# A nanobody against a Eubacteriales HIT domain, substitution by substitution

The surface covered by this nanobody ran from a short helix near the target's N-terminus, across a histidine-bearing sheet, to the surrounding loops. The target was a HIT domain-containing protein from Eubacteriales, possibly one domain of a longer chain.

Target sequence: MMENTCIICAKQANSPDIVWQDELVSISHMVRHPDGTDNYLGYYMLETRRHVKGMYDATEEEMAAVGVMLRRLSRAMKQVLGAAHVYAFFIGEGVDHLHAHVVARYPDTPRAYWGPAVDEWPEAPRGSLKDIRKLDADIRNVLLEQPRDLD

Starting nanobody: QVQLQESGGGSVQPGGSLTLSCAASGYTFDIYYSGWFRQAPGKENEGVAAISNSGGSTTYADSVKGRFTISRDNAKDTVYLRMNSLKPEDTAIYYCASLLHIPRRLELREYWGQGTQVTVSS

Predicted structure:
């Protein structure tokens, strides 16, 4: 059922972009250019299912679920993508639905492109929608097989 | 950075059809998702349908499934809502919205059109 308050709510139902979705959290890969080959590989959006403006309005259960899934997703990203680091950015100034940008930094990323600038690195690993779907399948498999990895 | 303009609203009798259009201009390459929302008098805004920028992912409110179809034409930067079998309860101002991804700011931004009135009455 689609929530009625914002487009993040609206996009969360039965989407092929979704890698993981449970009662509390939704995860999907960013697809900026579905007809192009320049999409940064390893750029995930992690969102609460409920329309919650920010962390201060989320329940403890929701924030616990967010934290667990950030750990699980980041480990999957290191395993599948070979990421050297994984960022999680909570900013949220443009839409009132709690979300994080969860983004891989690759080993060869020049320091000038670290942090928010990783998607500006011209030589970053990039791909088509087809490449993203293959990546998502691999990430999903890791998430389904490691639900209790606490380390 | 993105302007959205709805058109195609109007008055129809129950059972009638209308197609709404939402033309986007500006930084349209940053659009990640688009959707239609509606607000009836005295009611809260509700999501009607959403579509990914590829068109491969669509969602619908239960109240409109089977009657409404969202689609997009990326060459024209336009999103459509085809509304069939209209009922009086579909009477509302319909708004187009887009969700943009702005990488430098690590930000999603939601932009809204001004709305177009749909009235279904006998």
């Amino acid at each position: 059922m689609m929530e009625n308050t914002c487009i993040i709510c609206a996009k969360q139902a039965n989407s092929p972009d979704i890698v993981w979705q449970d009662e509390l959290v939704s995860i999907s890969h960013m697809v900026r250019h579905p007809d192009g080959t320049d999409n940064y590989l390893g750029y995930y959006m992690l969102e609460t299912r409920r329309h919650v403006k920010g962390m201060y309005d989320a329940t403890e259960e929701e924030m616990a679920a967010v934290g667990v899934m950030l750990r699980r997703l980041s480990r999957a990203m290191k395993q599948v993508l070979g990421a050297a680091h994984v960022y999680a950015f909570f900013i949220g100034e443009g839409v009132d639905h709690l979300h994080a940008h969860v983004v891989a930094r690759y080993p060869d990323t020049p320091r000038a492109y670290w942090g928010p600038a990783v998607d500006e690195w011209p030589e970053a690993p990039r791909g088509s929608l087809k490449d993203i779907r293959k990546l998502d399948a691999d990430i999903r498999n890791v998430l389904l097989e490691q639900p209790r990895d606490l380390d | 950075q993105v302007q959205l303009q709805e058109s195609g609203g109007g008055s129809v009798q129950p059972g009638g059809s209308l197609t709404l259009s939402c033309a986007a201009s500006g930084y349209t390459f940053d659009i990640y998702y688009s959707g239609w929302f509606r607000q009836a008098p005295g009611k809260e805004n509700e999501g009607v349908a959403a579509i990914s920028n590829s068109g491969g992912s669509t969602t619908y409110a239960d109240s409109v499934k089977g009657r409404f179809t969202i689609s997009r034409d990326n060459a024209k930067d336009t999103v459509y809502l085809r509304m069939n079998s209209l009922k009086p309860e579909d009477t509302a101002i319909y708004y187009c919205a887009s969700l943009l991804h702005i990488p430098r700011r690590l930000e999603l931004r939601e932009y809204w059109g001004q709305g177009t009135q749909v009235t279904v009455s006998s």

Residues are numbered sequentially along each chain, without an antibody numbering scheme. Every structure and every verdict on binding here came from computation, not from experiment.

At the outset, the binder's Tyr33 and framework residue Phe37 rested on the target's helix at Ile7, CDR2 met the loops around Pro16 and Pro34, and CDR3 reached across the sheet. A script chose the substitutions, and each candidate was compared with the reference, the best design up to that point.

## 1. Y32P and L108G

The predicted effect of Y32P with L108G was strongly negative. In the binder, Tyr32 of CDR1 had rested against the target's Met30, and Leu108 of CDR3 against its Met45, His99 and His101. The candidate had no reliable pose. Lost hydrophobic bulk or an altered backbone may have been responsible, but neither substitution could be blamed alone.

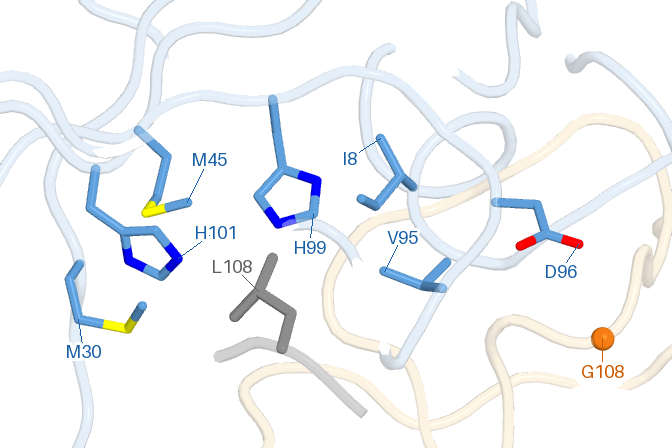
L108G overlaid on the earlier pose, with the old side chain gray, the new residue orange and target residues, including Met45, His99 and His101, blue. Throughout, dashed lines are the polar contacts of just the one model drawn; only those that persist from model to model count as bonds in the text.

## 2. P103D

P103D came out far behind in the prediction. The binder's Pro103, in CDR3, had lain against the target's Arg32. An aspartate might have paired with that arginine, yet no dependable complex emerged, suggesting that proline's rigid ring mattered more than a complementary charge.

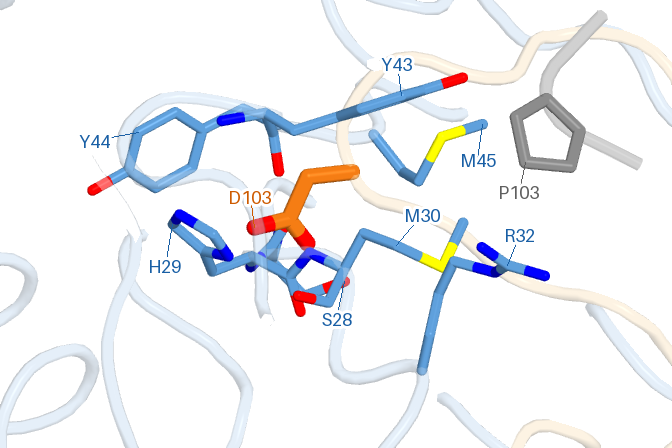
P103D overlaid on the earlier pose, near target Met30, Arg32 and Tyr43.

## 3. E107D

E107D was expected to hurt. The binder's Glu107, also in CDR3, had only grazed the target's Glu93, Gly94 and His101. Shortening it while keeping its charge left the pose uncertain, which such faint contacts did not explain.

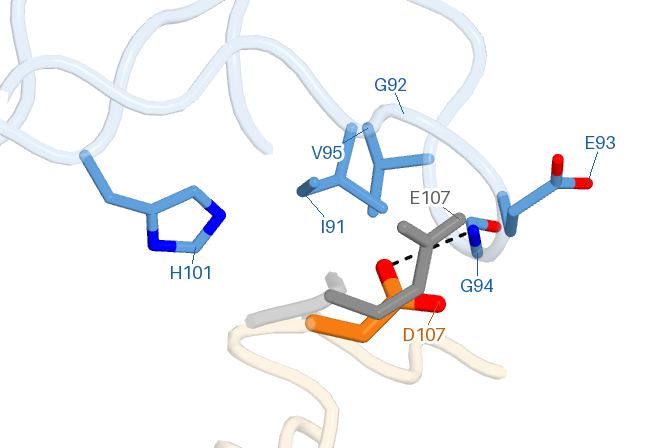
E107D beside target Glu93, Gly94 and His101.

## 4. P103E

For P103E, the predicted effect was heavily negative. Glutamate offered a longer reach than aspartate toward the target's Arg32, but again the binder could not be placed with confidence. Both acids lacked the ring that probably held this turn of CDR3 in shape.

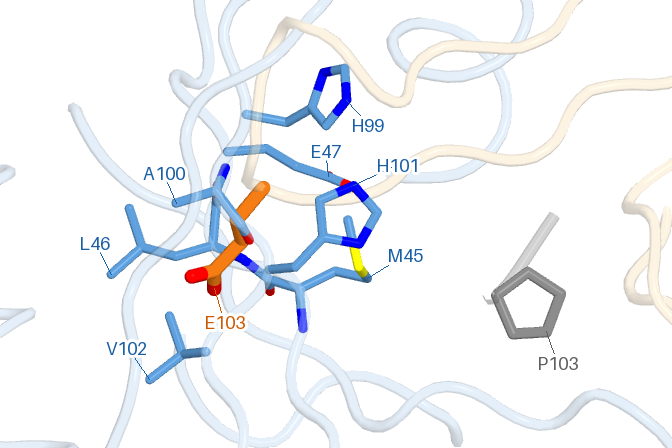
P103E overlaid on the earlier pose, with target Met45, Glu47, His99 and His101.

## 5. P103R, R104H and E110H

Together, P103R, R104H and E110H were expected to hurt badly. Besides removing the proline, they replaced the binder's Arg104, which had formed a salt bridge with target Glu120, and its Glu110, which had hydrogen-bonded to the backbones of target Ile7 and Gly94. No trustworthy pose resulted. Losing the proline may have been enough, so this said little about the histidines.

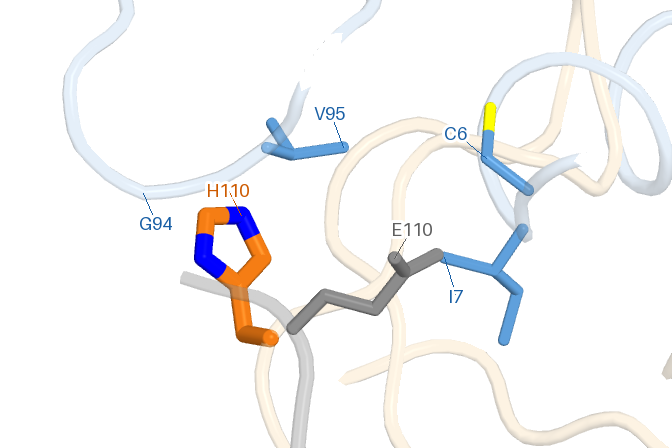
E110H overlaid on the earlier pose, near target Cys6, Ile7, Gly94 and Val95.

## 6. E107T

E107T came out behind in the prediction. Neutral, branched threonine, like aspartate before it, left the docking unresolved. Since the binder's Glu107 had hardly met the target, its long side chain perhaps served to support CDR3 itself.

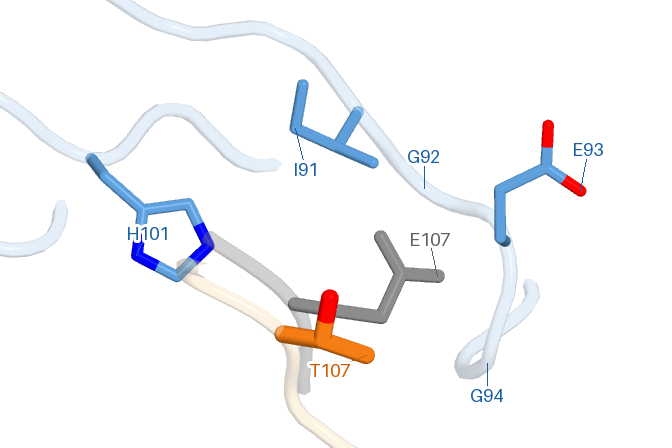
E107T beside target Glu93, Gly94 and His101.

## 7. N53S and R104G

The predicted effect of N53S with R104G was positive. In CDR2, Ser53 stayed against the target's Pro34 but lacked the asparagine's hydrogen bonds to the backbone of Val31 and Arg32. In CDR3, Gly104 gave up the salt bridge to target Glu120, and its backbone hydrogen-bonded to target Asp119 instead.

Glycine's flexibility may have let the loop settle closer, though the substitutions were not tested separately. Both were carried into the new reference.

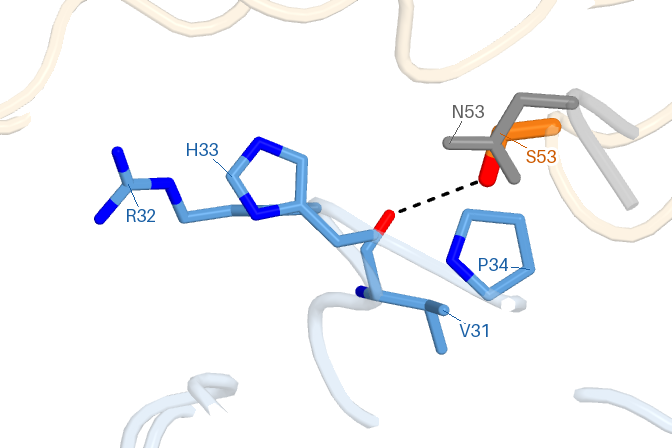
N53S beside the target loop from Val31 to Pro34.

## 8. H101F and E107T

Combining H101F with E107T put the candidate far behind in the prediction, without a credible pose. The binder's His101 had nestled among target Met30, Arg32 and Tyr43 and hydrogen-bonded to the tyrosine, which a phenylalanine side chain cannot do. However, E107T had already been unfavorable alone, so the histidine's share remained uncertain.

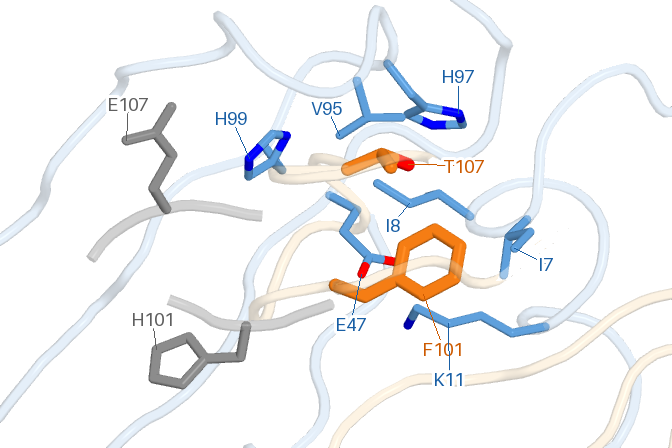
H101F and E107T overlaid on the earlier pose, with target Ile7, Lys11, Glu47 and His99.

## 9. G35L, S54R and T59I

G35L, S54R and T59I were expected to hurt severely as a set. The binder's Gly35 had sat just within reach of target Ile7, Ser54 had touched Pro34, and Thr59 had hydrogen-bonded to the backbone of Ala10. The new side chains added bulk, and isoleucine lacked threonine's hydroxyl. Crowding or the missing bond could explain why no firm pose was found.

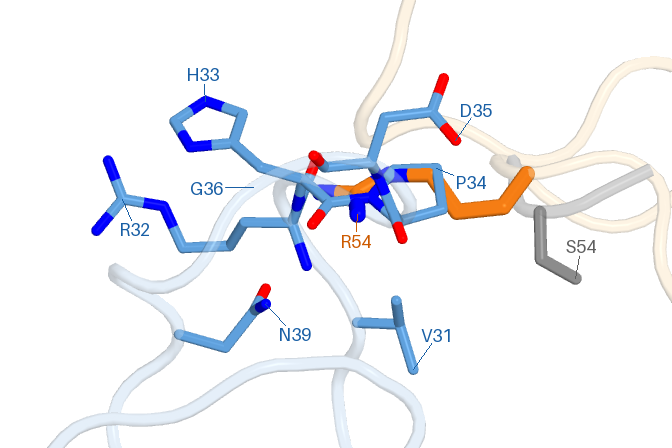
S54R overlaid on the earlier pose, near target Arg32, His33, Pro34 and Asp35.

## 10. S57W and E107L

With S57W and E107L, the predicted effect was sharply negative, and the binder's placement was unreliable. Its Ser57, in CDR2, had hydrogen-bonded to target Ser15 and leaned on Pro16, a polar edge where tryptophan may have been too large. Yet the candidate also replaced Glu107, which had tolerated neither earlier substitution.

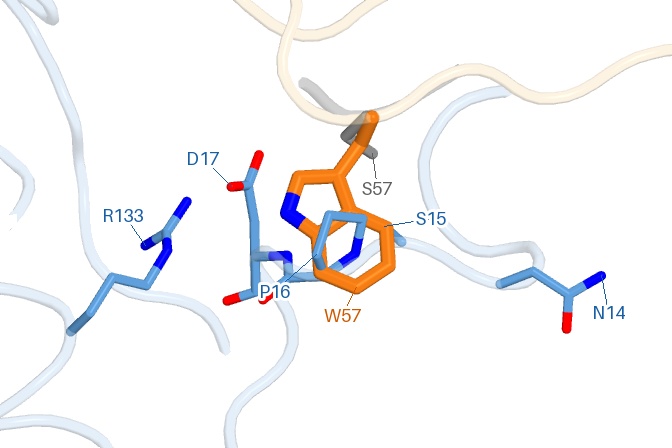
S57W overlaid on the earlier pose, near target Ser15, Pro16 and Asp17.

## 11. E110Q

E110Q came out about level in the prediction. The binder's Gln110 kept the hydrogen bonds to the backbones of target Ile7 and Gly94 and added one to that of Thr5, but no longer lay against Cys6 or Val95. Elsewhere, binder Thr59 met target Lys11 and Trp112 met Thr5, while Leu99 left Val95. Gains and losses apparently balanced, and the reference stayed.

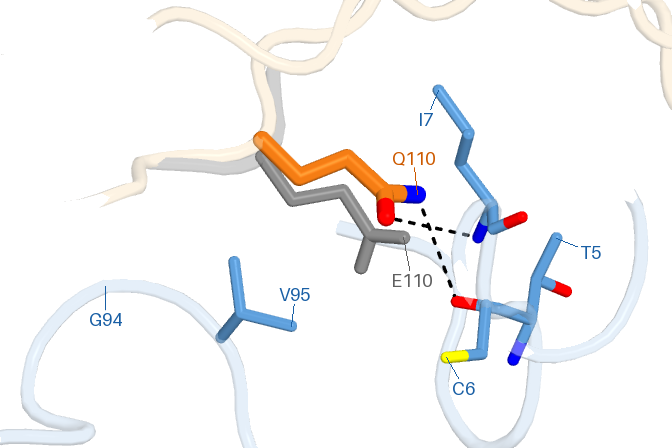
E110Q among target Thr5, Cys6, Ile7, Gly94 and Val95.

## 12. S98R, R105G and R109P

The CDR3 substitutions S98R, R105G and R109P fell far behind in the prediction. The original residues had only brushed the target, at Ile7, Pro116 and Gly94 respectively, so lost contacts hardly explained the absence of a settled pose. Adding bulk, flexibility and a proline at once may have distorted the loop.

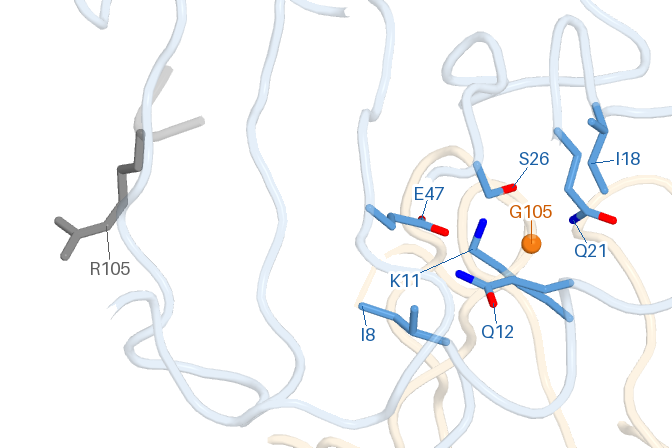
R105G overlaid on the earlier pose, with target Ile8, Lys11, Gln12 and Glu47.

## 13. F29K, G56D and E110Q

F29K, G56D and E110Q together were expected to help. In CDR1, where Phe29 had made no lasting contact, Lys29 hydrogen-bonded through its backbone to target His33. In CDR2, where Gly56 had skimmed target Pro16, Asp56 formed a salt bridge with Arg133. Gln110 bonded to the backbone of target Thr5 and Ile7, but no longer to Gly94.

The binder also gained contacts with target Asn4, Thr5 and Lys11, while losing some with Ser15, Pro16 and Val95. Since E110Q alone had been neutral, the benefit probably involved one or both of its partners. All three entered the reference.

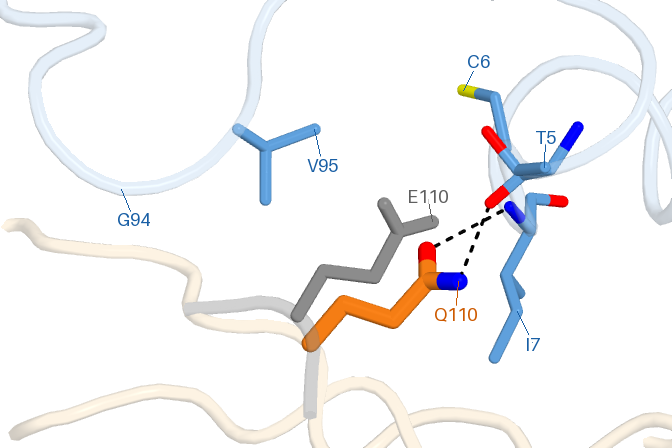
E110Q with target Thr5, Ile7, Gly94 and Val95.

## 14. Y32F, S54A and S57G

Y32F, S54A and S57G made little predicted difference. The binder's Phe32 still touched target Met30 but lost Met45 and the tyrosine's hydrogen bond to Ser28. Gly57 gave up the serine's bonds to target Ser15 and Asp17. In return, Ala54 sat more firmly on target Pro34 and binder Tyr33 regained its bond to Ser15. The removed hydroxyls seemed dispensable in this combination, but the reference was unchanged.

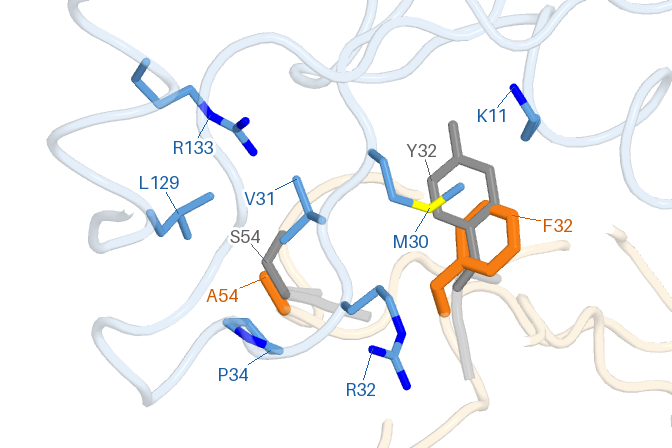
Y32F and S54A near target Met30, Arg32 and Pro34.

## 15. L106A

L106A came out ahead in the prediction. The binder's Leu106, in CDR3, had touched target Tyr43, Phe89, His101 and Pro116. Alanine kept only Phe89 and His101, along with the backbone hydrogen bond to that histidine. Reduced contact did not explain the gain, though leucine may have been a tight fit. Ala106 joined the reference.

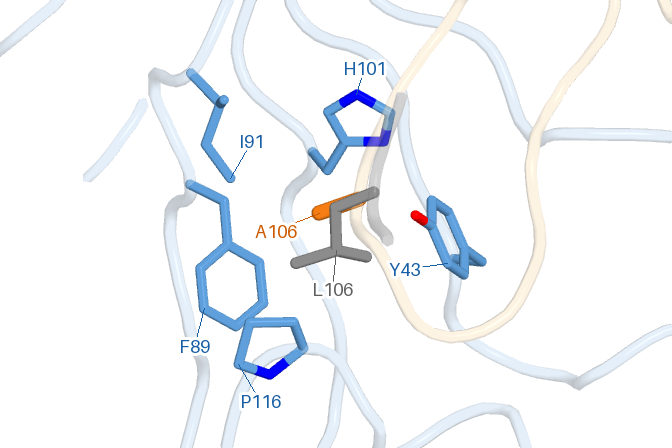
L106A among target Tyr43, Phe89, His101 and Pro116.

## 16. S34E

The predicted effect of S34E was essentially neutral. Serine and glutamate at this CDR1 position both made only glancing contact with target Ile7. The added charge found no partner on the target and was not kept.

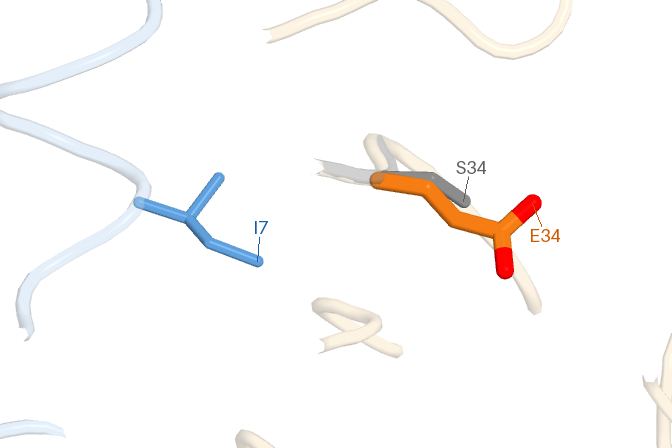
S34E beside target Ile7.

## 17. R105W

R105W was expected to hurt. Like the arginine it replaced in CDR3, tryptophan only skirted target Ile91 and Pro116. The large ring therefore bought no real packing, but the contacts offered no clear reason for the decline.

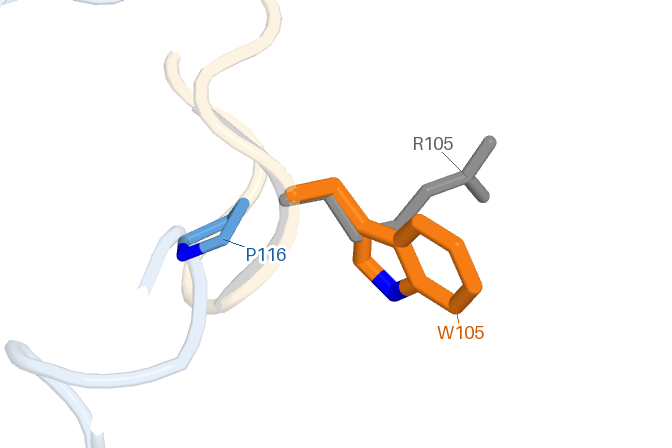
R105W beside target Pro116.

## 18. S53T

S53T was expected neither to help nor to hurt. In this reference, the binder's Ser53 hydrogen-bonded to the backbone of target Val31 and touched Pro34. Threonine did the same and also reached Arg32. Binder Ser54 drew closer to target Pro34, while Tyr32 lost its bond to Ser28. Either small hydroxyl side chain seemed to suit the site, and serine stayed.

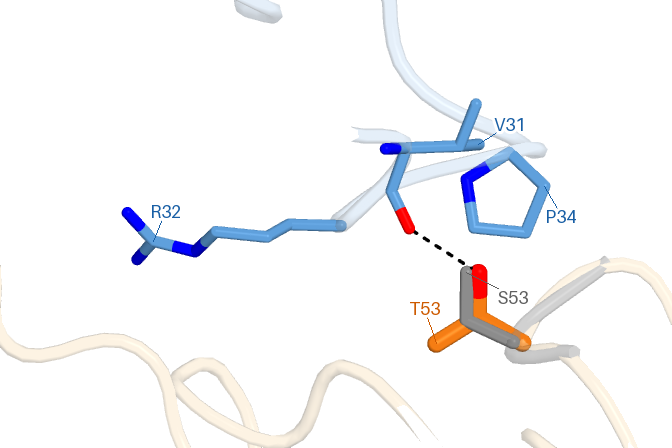
S53T beside target Val31, Arg32 and Pro34.

## What this target wants from a binder

The best design was candidate 15, carrying F29K, N53S, G56D, R104G, L106A and E110Q. It came out far ahead of the start in the prediction, with a confidently modelled interface.

Final nanobody: QVQLQESGGGSVQPGGSLTLSCAASGYTKDIYYSGWFRQAPGKENEGVAAISSSGDSTTYADSVKGRFTISRDNAKDTVYLRMNSLKPEDTAIYYCASLLHIPGRAELRQYWGQGTQVTVSS

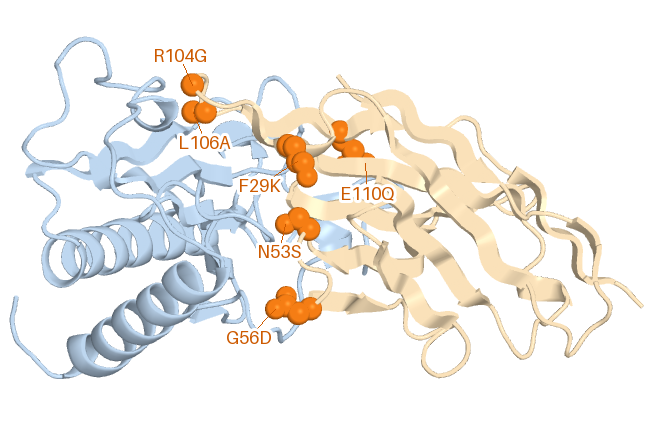
The final complex, with the target pale blue, the binder pale orange and side chains that differ from the start as orange spheres.

Around the target's first helix, the predictions favored hydrophobic cover for Ile7, supplied by the binder's Tyr33, Phe37 and Leu99. Nearby target backbone took hydrogen bonds from binder Thr59 and from position 110, where glutamine and glutamate both served.

Along the target's loop from Met30 to Pro34, the favored binder offered Asp30 to pair with Arg32, an aromatic ring at 32, and serine or threonine at 53. Its His101 both packed and hydrogen-bonded against target Arg32 and Tyr43. Lys29 and Asp56 arrived in a favorable combination, although the Asp56 salt bridge was not among the final model's contacts.

Over the sheet, the predictions favored a hydrophobic Leu108 against target Met45, His99 and His101, but only a small alanine at binder position 106. Gly104, never tested alone, offered its backbone to target Asp119.

The predictions argued most clearly against replacing the binder's Pro103 with a charged residue, shortening Glu107, or putting tryptophan at 105. They favored keeping CDR3's apparent supports, even those that scarcely met the target, while trimming a side chain whose backbone already made a useful bond.